Client: What is the target, and where does the binder sit?

Consultant: It is bacterial ribonuclease HII, which cleaves RNA in RNA–DNA hybrids. The site consists largely of loops and neighbouring helices, and a 68-residue minibinder meets it with its third and fourth helices. All structures and binding effects here are computed rather than measured, and may be mistaken.

Client: The target sequence is: MKTAKEPNRTLEHIPGACGADEAGRGPLAGPVVAAAVILPEGFDIAGLDDSKKLDPPTRERLAERILLGAIFAIEVSEPDEIDRLNILHASEAAMSRAIARLPATMVYVDGHRLPPGLTCPAEAVIKGDGRFACIAAASILAKTTRDRLMTEMAARYPGYGFERHFGYPTPEHFEALRNLGPCAIHRRSFAPVREADQRCLIFEA

The starting binder is: MKTIKEVVKLMLVLSKEEVKKDLLEVVGGSEGLFNFYHHQFEALKPQFGDNDEEFVFYWEDWMEEVLN

Predicted complex (target, then binder):
């Protein structure tokens, strides 16, 4: 009875609602990226899903559809803000800024916590990027934006492997930190980065 | 092998040394990830006060992001 074109039927579509999500809490380098998205009535939600479940070409095509057809805001928290606030509060601050740029009347935020300063009704939705289309769209925009930024950073800071691991704590990244020391976009408050920085400055027996 | 959630719950009550074997297994034997996770755990735990359940959910979600 139902056609094969049915979108992911676990996703709820609430036209006009704002979905919010972030990418990049775990990396040793680069920003955390927050996205807020309002999907209008009639927006084609086919194929939206948790960004991590989508292959890169599909994620990029969906990101383009969202950028062309939805209302969105993207905000970043750079390593110096992350170092100043910690990653929990830096991520929340970026999300607050993104949501504040949109005419939201209801916000669904991925996770267990709401960012501060929201001026309309809001709900935290555990694993929300697999439940609400607007959150899935936000997860896609946050992920694709952050991956693009880190690919650009790979050109500026060669030798760390940012084009492969996007700043995440991989064996390649740890070895690069040992050999080259931290670069300008490393999160100095994160222990592996701080320890690599201190090793370059201190000689002990 | 313990699950991520089980290890995070142990981290609430055990020392770094006591939890080392279990956390190392979860992160695939990476000493770097073990040290990173433990340091971040200690840095962020105070932000959740006595709400251990919320912290465990936050940390489980965070570890899944890094490991996947």
């Amino acid at each position: 009875m139902k056609t094969a074109k049915e979108p992911n039927r676990t996703l709820e579509h609430i036209p006009g609602a704002c979905g919010a999500d972030e990418a990049g809490r775990g990396p040793l380098a680069g920003p955390v990226v927050a996205a807020a998205v309002i999907l209008p009535e009639g927006f084609d939600i086919a194929g939206l899903d948790d960004s991590k479940k989508l292959d890169p070409p599909t994620r990029e095509r969906l990101a383009e559809r969202i950028l062309l057809g939805a209302i969105f805001a993207i905000e970043v928290s750079e390593p110096d803000e992350i170092d100043r606030l910690n990653i929990l509060h830096a991520s929340e601050a970026a999300m607050s800024r993104a949501i504040a740029r949109l005419p939201a009347t209801m916000v669904y935020v991925d996770g267990h916590r709401l960012p501060p300063g929201l001026t309309c009704p809001a709900e935290a939705v555990i694993k929300g990027d697999g439940r609400f289309a607007c959150i899935a769209a936000a997860s896609i925009l946050a992920k694709t934006t952050r991956d693009r930024l880190m690919t650009e950073m790979a050109a500026r800071y060669p030798g760390y492997g940012f084009e492969r691991h996007f700043g995440y704590p991989t064996p390649e990244h740890f070895e690069a930190l040992r050999n080259l020391g931290p670069c300008a976009i490393h999160r100095r408050s994160f222990a592996p980065v701080r320890e690599a920085d201190q090793r370059c400055l201190i000689f002990e027996a | 092998m313990k699950t991520i959630k089980e290890v995070v719950k142990l981290m609430l009550v055990l020392s770094k040394e006591e939890v080392k074997k279990d956390l190392l297994e979860v992160v695939g034997g990476s000493e770097g990830l073990f040290n990173f996770y433990h340091h971040q755990f200690e840095a962020l735990k105070p932000q959740f006060g006595d709400n251990d359940e919320e912290f465990v959910f936050y940390w489980e979600d965070w570890m899944e992001e890094v490991l996947n």

Each replacement is made in the parent sequence, meaning the best binder so far. Is the Val66→Met variant a poorer binder than the start?

Consultant: No, it is predicted to be equivalent. On helix 4, Val66 rests against target Gly26 and Pro169. Methionine keeps both and adds target Tyr168 without evident benefit, so valine stays.

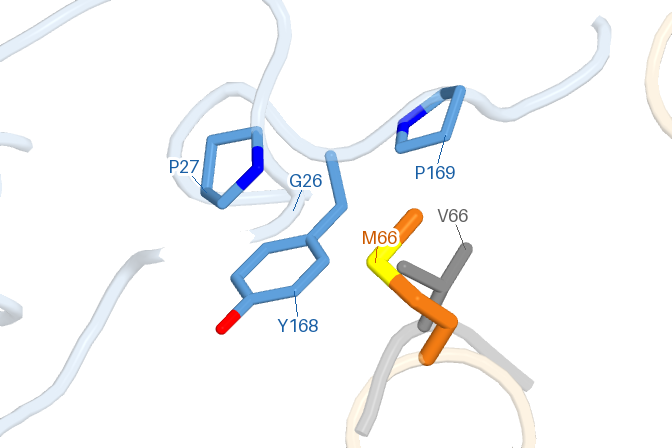
Val66→Met beside target Gly26, Tyr168 and Pro169, with the old side chain gray, the new one orange and target residues blue. Dashes in these pictures mark polar contacts in a single prediction; the text counts only contacts that most of the models share.

Client: What would you expect Phe57→Thr with Val66→Arg to do to binding strength?

Consultant: Probably nothing, by the prediction. Either residue at 57, on helix 4, touches target His112. Arg66 gives up valine's contacts, suggesting that those contribute little. The parent sequence stands.

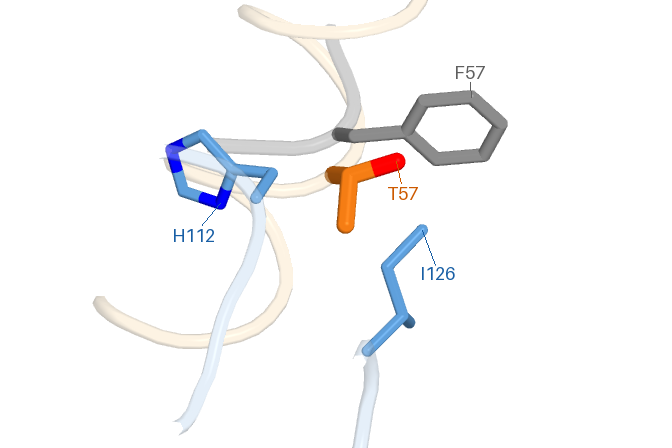
Phe57→Thr beside target His112 and Ile126.

Client: After Val66→Phe, how well does this binder bind?

Consultant: Better than before, as modelled. The ring leaves target Gly26 and lies along the loop of Tyr168, Pro169 and Thr170. A broad aromatic face may suit this loop enough to outweigh the hydrogen bonds that binder Glu65 loses. Phe66 is carried forward.

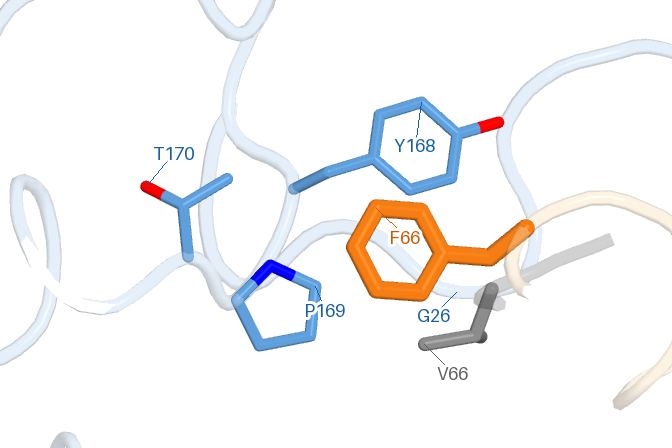
Val66→Phe beside target Gly26, Tyr168, Pro169 and Thr170.

Client: Assess whether the variant with Leu44→Thr and Glu65→Trp is likely to gain or lose affinity.

Consultant: It is predicted to lose a great deal, and is dropped. Leu44, on helix 3, sits against target Ile87, while Glu65 forms a salt bridge with target Arg25. The variant cannot be placed reliably, and either the lost hydrophobic bulk or the lost charge could be responsible.

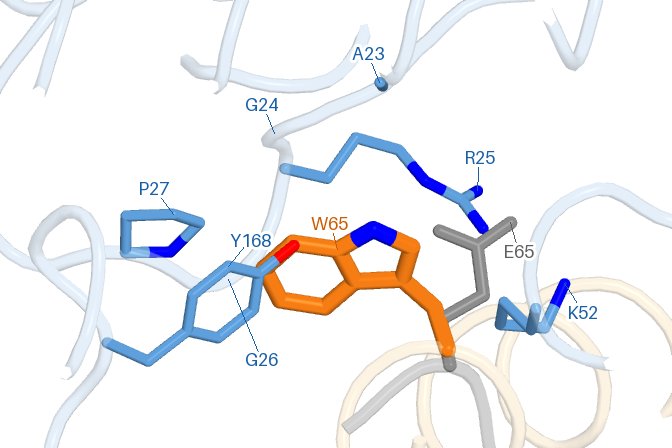
Glu65→Trp, overlaid on the parent's pose, near target Gly24, Arg25 and Tyr168.

Client: Imagine the parent sequence with only Asp61→Glu and Phe66→Tyr changed. How would its affinity compare?

Consultant: Its computed affinity is lower, so neither is kept. On helix 4, Glu61 preserves aspartate's salt bridge to target Arg25 but approaches target Asp110, which may repel it. Tyr66 loses target Thr170, although binder Glu65 gains backbone hydrogen bonds. This pair alone cannot assign the blame.

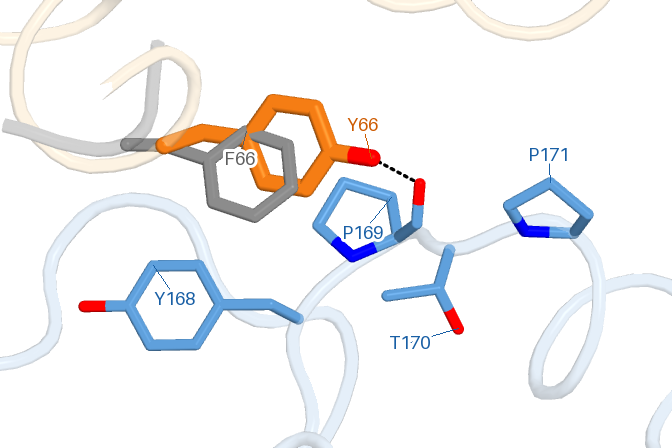
Phe66→Tyr beside target Tyr168, Pro169 and Thr170.

Client: Is the variant with Leu33→Gln and Asp61→Trp a poorer binder?

Consultant: Yes, far poorer in the prediction, with no dependable placement. Leu33, on helix 3, covers target Pro169, and Asp61 pairs with target Arg25. One replacement makes a hydrophobic contact polar and the other trades charge for bulk. Either could hurt, and both are discarded.

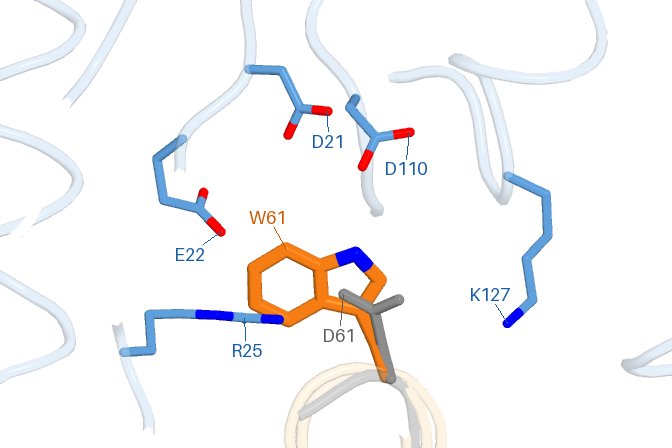
Asp61→Trp, overlaid on the parent's pose, near target Glu22, Arg25 and Asp110.

Client: What would you expect Tyr58→Glu to do to binding, if anything?

Consultant: I expect it to weaken binding greatly. Tyr58, on helix 4, nestles among target Arg25, Leu88 and His112. The variant's binding position is uncertain, but a carboxylate presumably cannot replace the ring's packing, even near an arginine. Tyrosine stays.

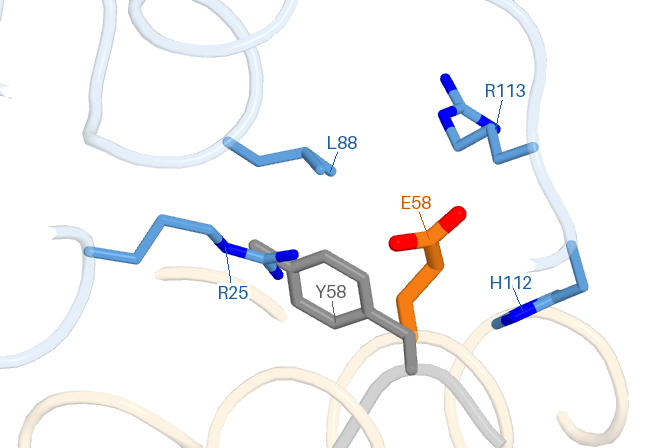
Tyr58→Glu with target Arg25, Leu88 and His112.

Client: After Leu44→Asp, how well does it bind?

Consultant: Far less well, as predicted, so leucine stays. No trustworthy complex emerges, but putting a charge where leucine meets the hydrophobic target Ile87 is probably costly. That also fits the earlier variant containing Thr44.

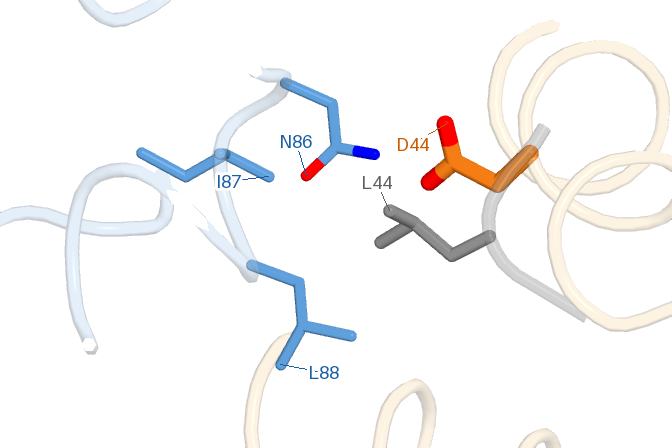
Leu44→Asp with target Asn86, Ile87 and Leu88.

Client: Is the variant with Gly32→Asp and Gln47→Ser likely to gain or lose affinity?

Consultant: It is predicted to gain substantially, and becomes the parent sequence. Both positions are on helix 3. Gly32 only grazes target Phe174, whereas aspartate packs against it and forms a salt bridge with target Arg178. Ser47 exchanges glutamine's contacts with target Leu88 and His89 for a hydrogen bond to Asn86. The new charge pair is a plausible cause, but neither replacement is isolated.

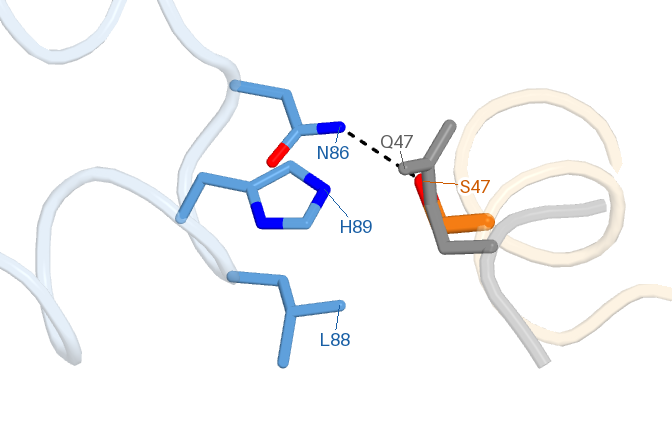
Gln47→Ser beside target Asn86, Leu88 and His89.

Client: Imagine a version differing only by Trp62→Tyr. How would its affinity compare?

Consultant: Its modelled affinity is higher, and Tyr62 is kept. This helix 4 ring still meets target Arg25 and Gly26 but no longer reaches Ile87 or Phe190. Binder Glu65 gains packing on target Gly24 and Arg25 and a hydrogen bond to the latter's backbone, so the smaller ring may let the helix settle against that loop.

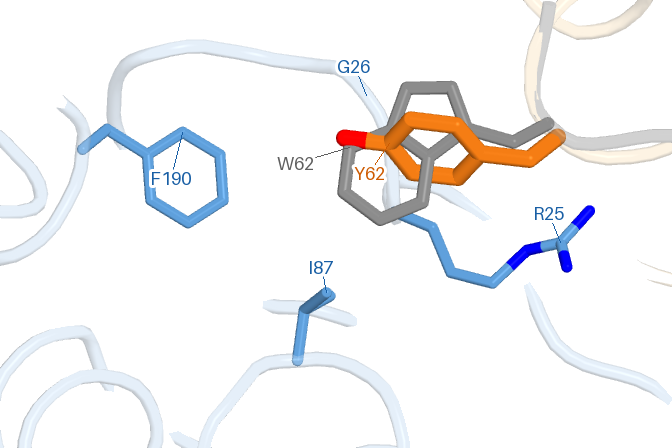
Trp62→Tyr among target Arg25, Gly26, Ile87 and Phe190.

Client: Is the Ser47→Asn variant a poorer binder?

Consultant: No, an equivalent one by prediction. In the current parent, Ser47 hydrogen-bonds to target Asn86 and His89. Asparagine leans on target Leu88 instead, apparently an even trade. Serine remains.

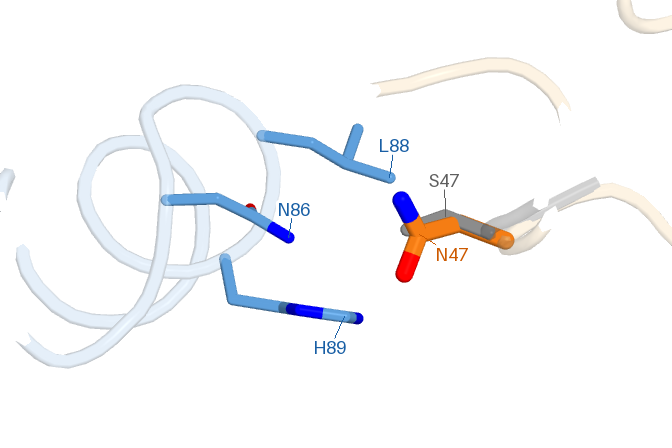
Ser47→Asn beside target Asn86, Leu88 and His89.

Client: What should Phe57→Asn do to binding strength?

Consultant: I expect essentially nothing. Phe57 has no lasting target contact in this parent. Asparagine touches target His112, while binder Glu54 loses that contact and binder Glu64 loses a salt bridge. As with threonine, the position seems tolerant. Phe57 stays.

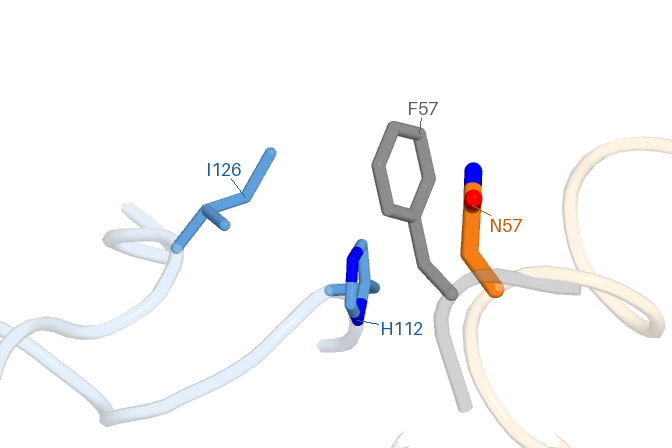
Phe57→Asn beside target His112 and Ile126.

Client: After Tyr62→His, how well does it bind?

Consultant: Less well, as computed. Histidine keeps target Arg25 but loses Gly26, and binder Glu65 loses its packing on that loop. Tyrosine, which stays, may be the size that fits, between histidine and tryptophan.

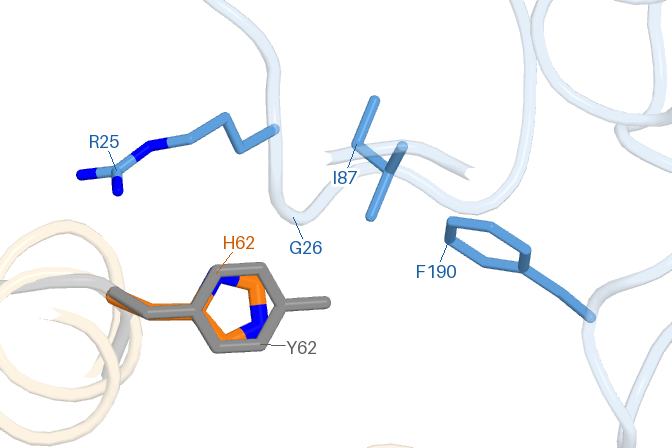
Tyr62→His among target Arg25, Gly26, Ile87 and Phe190.

Client: Assess whether Glu64→Asp is likely to gain or lose affinity.

Consultant: Likely neither; predicted affinity holds. Glu64, on helix 4, forms a salt bridge with target Lys127, while the shorter aspartate merely brushes target Lys52. That bridge seems dispensable, and the parent sequence is unchanged.

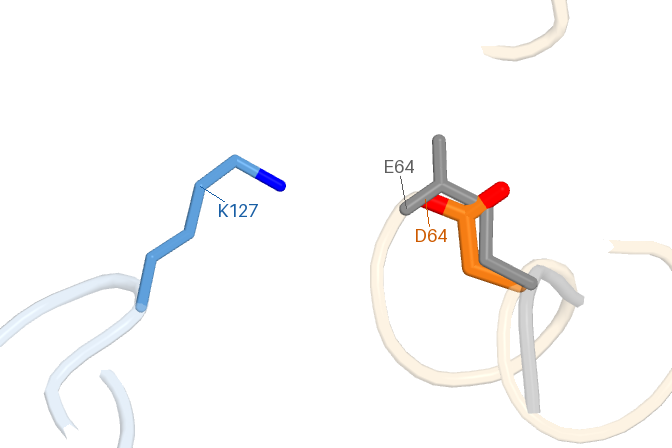
Glu64→Asp near target Lys127.

Client: Imagine His39→Arg as the only difference. How would affinity compare?

Consultant: It is predicted to be much lower. His39, on helix 3, rests on target Ala191. Arginine finds no stable partner, and the binder adopts a different pose. A long, charged side chain may not fit here, and it is not kept.

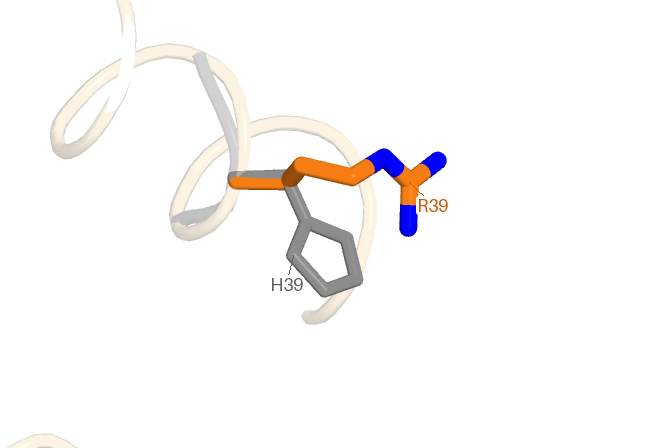
His39→Arg, with the parent binder overlaid on the variant's pose.

Client: Is the Phe48→Asn variant a poorer binder?

Consultant: Yes, a poorer one as modelled. Phe48, on helix 3, lies against target Leu88 and Arg113. Asparagine holds neither, and binder Ser47 loses its hydrogen bond to target Asn86. This patch appears to need a large nonpolar surface, so phenylalanine stays.

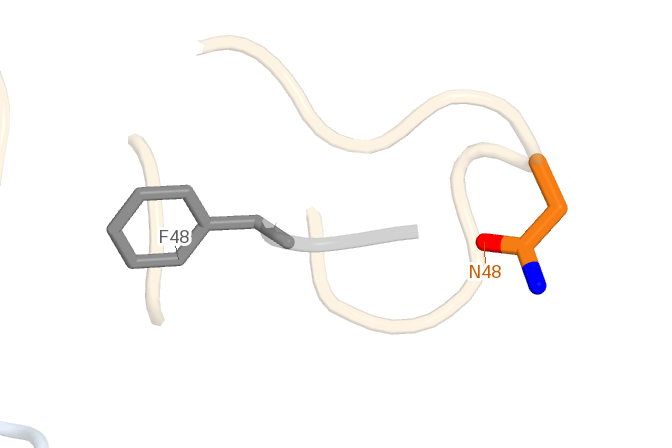
Phe48→Asn, with the parent binder overlaid on the variant's pose.

Client: What would you expect His39→Ala with Trp59→Phe to do to binding?

Consultant: I expect them to strengthen it, and both are carried forward. Alanine only skims target Ala191, where histidine packs, and neither ring at 59, on helix 4, steadily touches the target. Binder Tyr62 gains a hydrogen bond to the backbone of target Arg25, while contacts with target His112 and Lys127 are lost elsewhere. These changes do not clearly explain the gain, or which replacement supplies it.

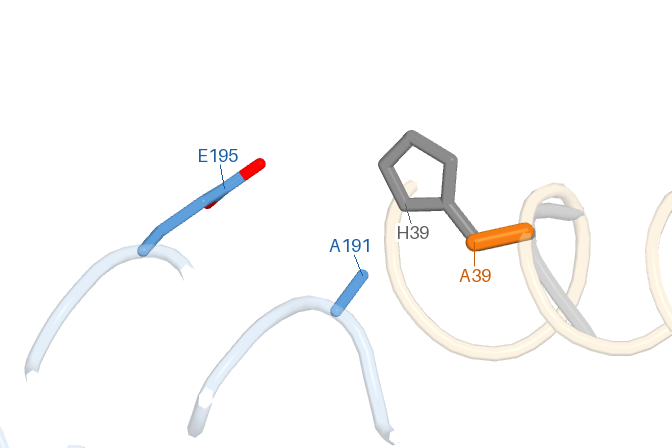
His39→Ala near target Ala191 and Glu195.

Client: After Phe66→Tyr alone, how well does it bind?

Consultant: About as well as before, by prediction, so Phe66 stays. Both rings cover target Tyr168, Pro169 and Thr170. This points to Asp61→Glu as the liability in the earlier pairing, though the parent sequence has changed since.

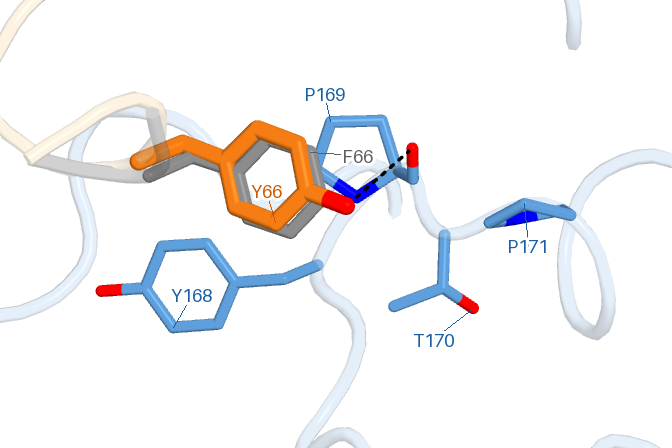
Phe66→Tyr beside target Tyr168, Pro169 and Thr170.

Client: Which design comes out best overall?

Consultant: The one with Gly32→Asp, His39→Ala, Gln47→Ser, Trp59→Phe, Trp62→Tyr and Val66→Phe. It is predicted to bind far better than the start, with a confidently modelled interface.

Its sequence is: MKTIKEVVKLMLVLSKEEVKKDLLEVVGGSEDLFNFYHAQFEALKPSFGDNDEEFVFYFEDYMEEFLN

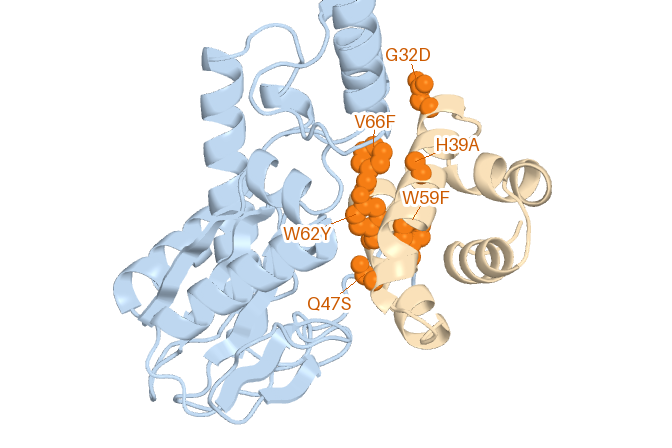
The whole final complex, with the target pale blue, the binder pale orange and side chains that differ from the start as orange spheres.

Client: What does this target want from a binder?

Consultant: On helix 3, the predictions favor hydrophobic side chains: Leu44 against target Ile87, and Phe48 against target Leu88 and Arg113. Binder Leu33 and Phe36 cover the patch around target Pro169, though neither is varied alone. Asp32 facing target Arg178 is favored together with Ser47, as is a small Ala39 together with Phe59.

On helix 4, they favor aromatic rings: Tyr58 on target Leu88, Tyr62 on target Arg25 and Gly26, and phenylalanine or tyrosine at 66 along the target's Pro169 loop. The binder's acidic Asp61 and Glu65 both pair with target Arg25, and every variant replacing one fares worse, though always alongside another replacement.

Binder positions 47, 57 and 64 tolerate some variation. The predictions argue against arginine at 39, histidine at 62, and exchanging the packing side chains at 44, 48 or 58 for small polar or acidic ones.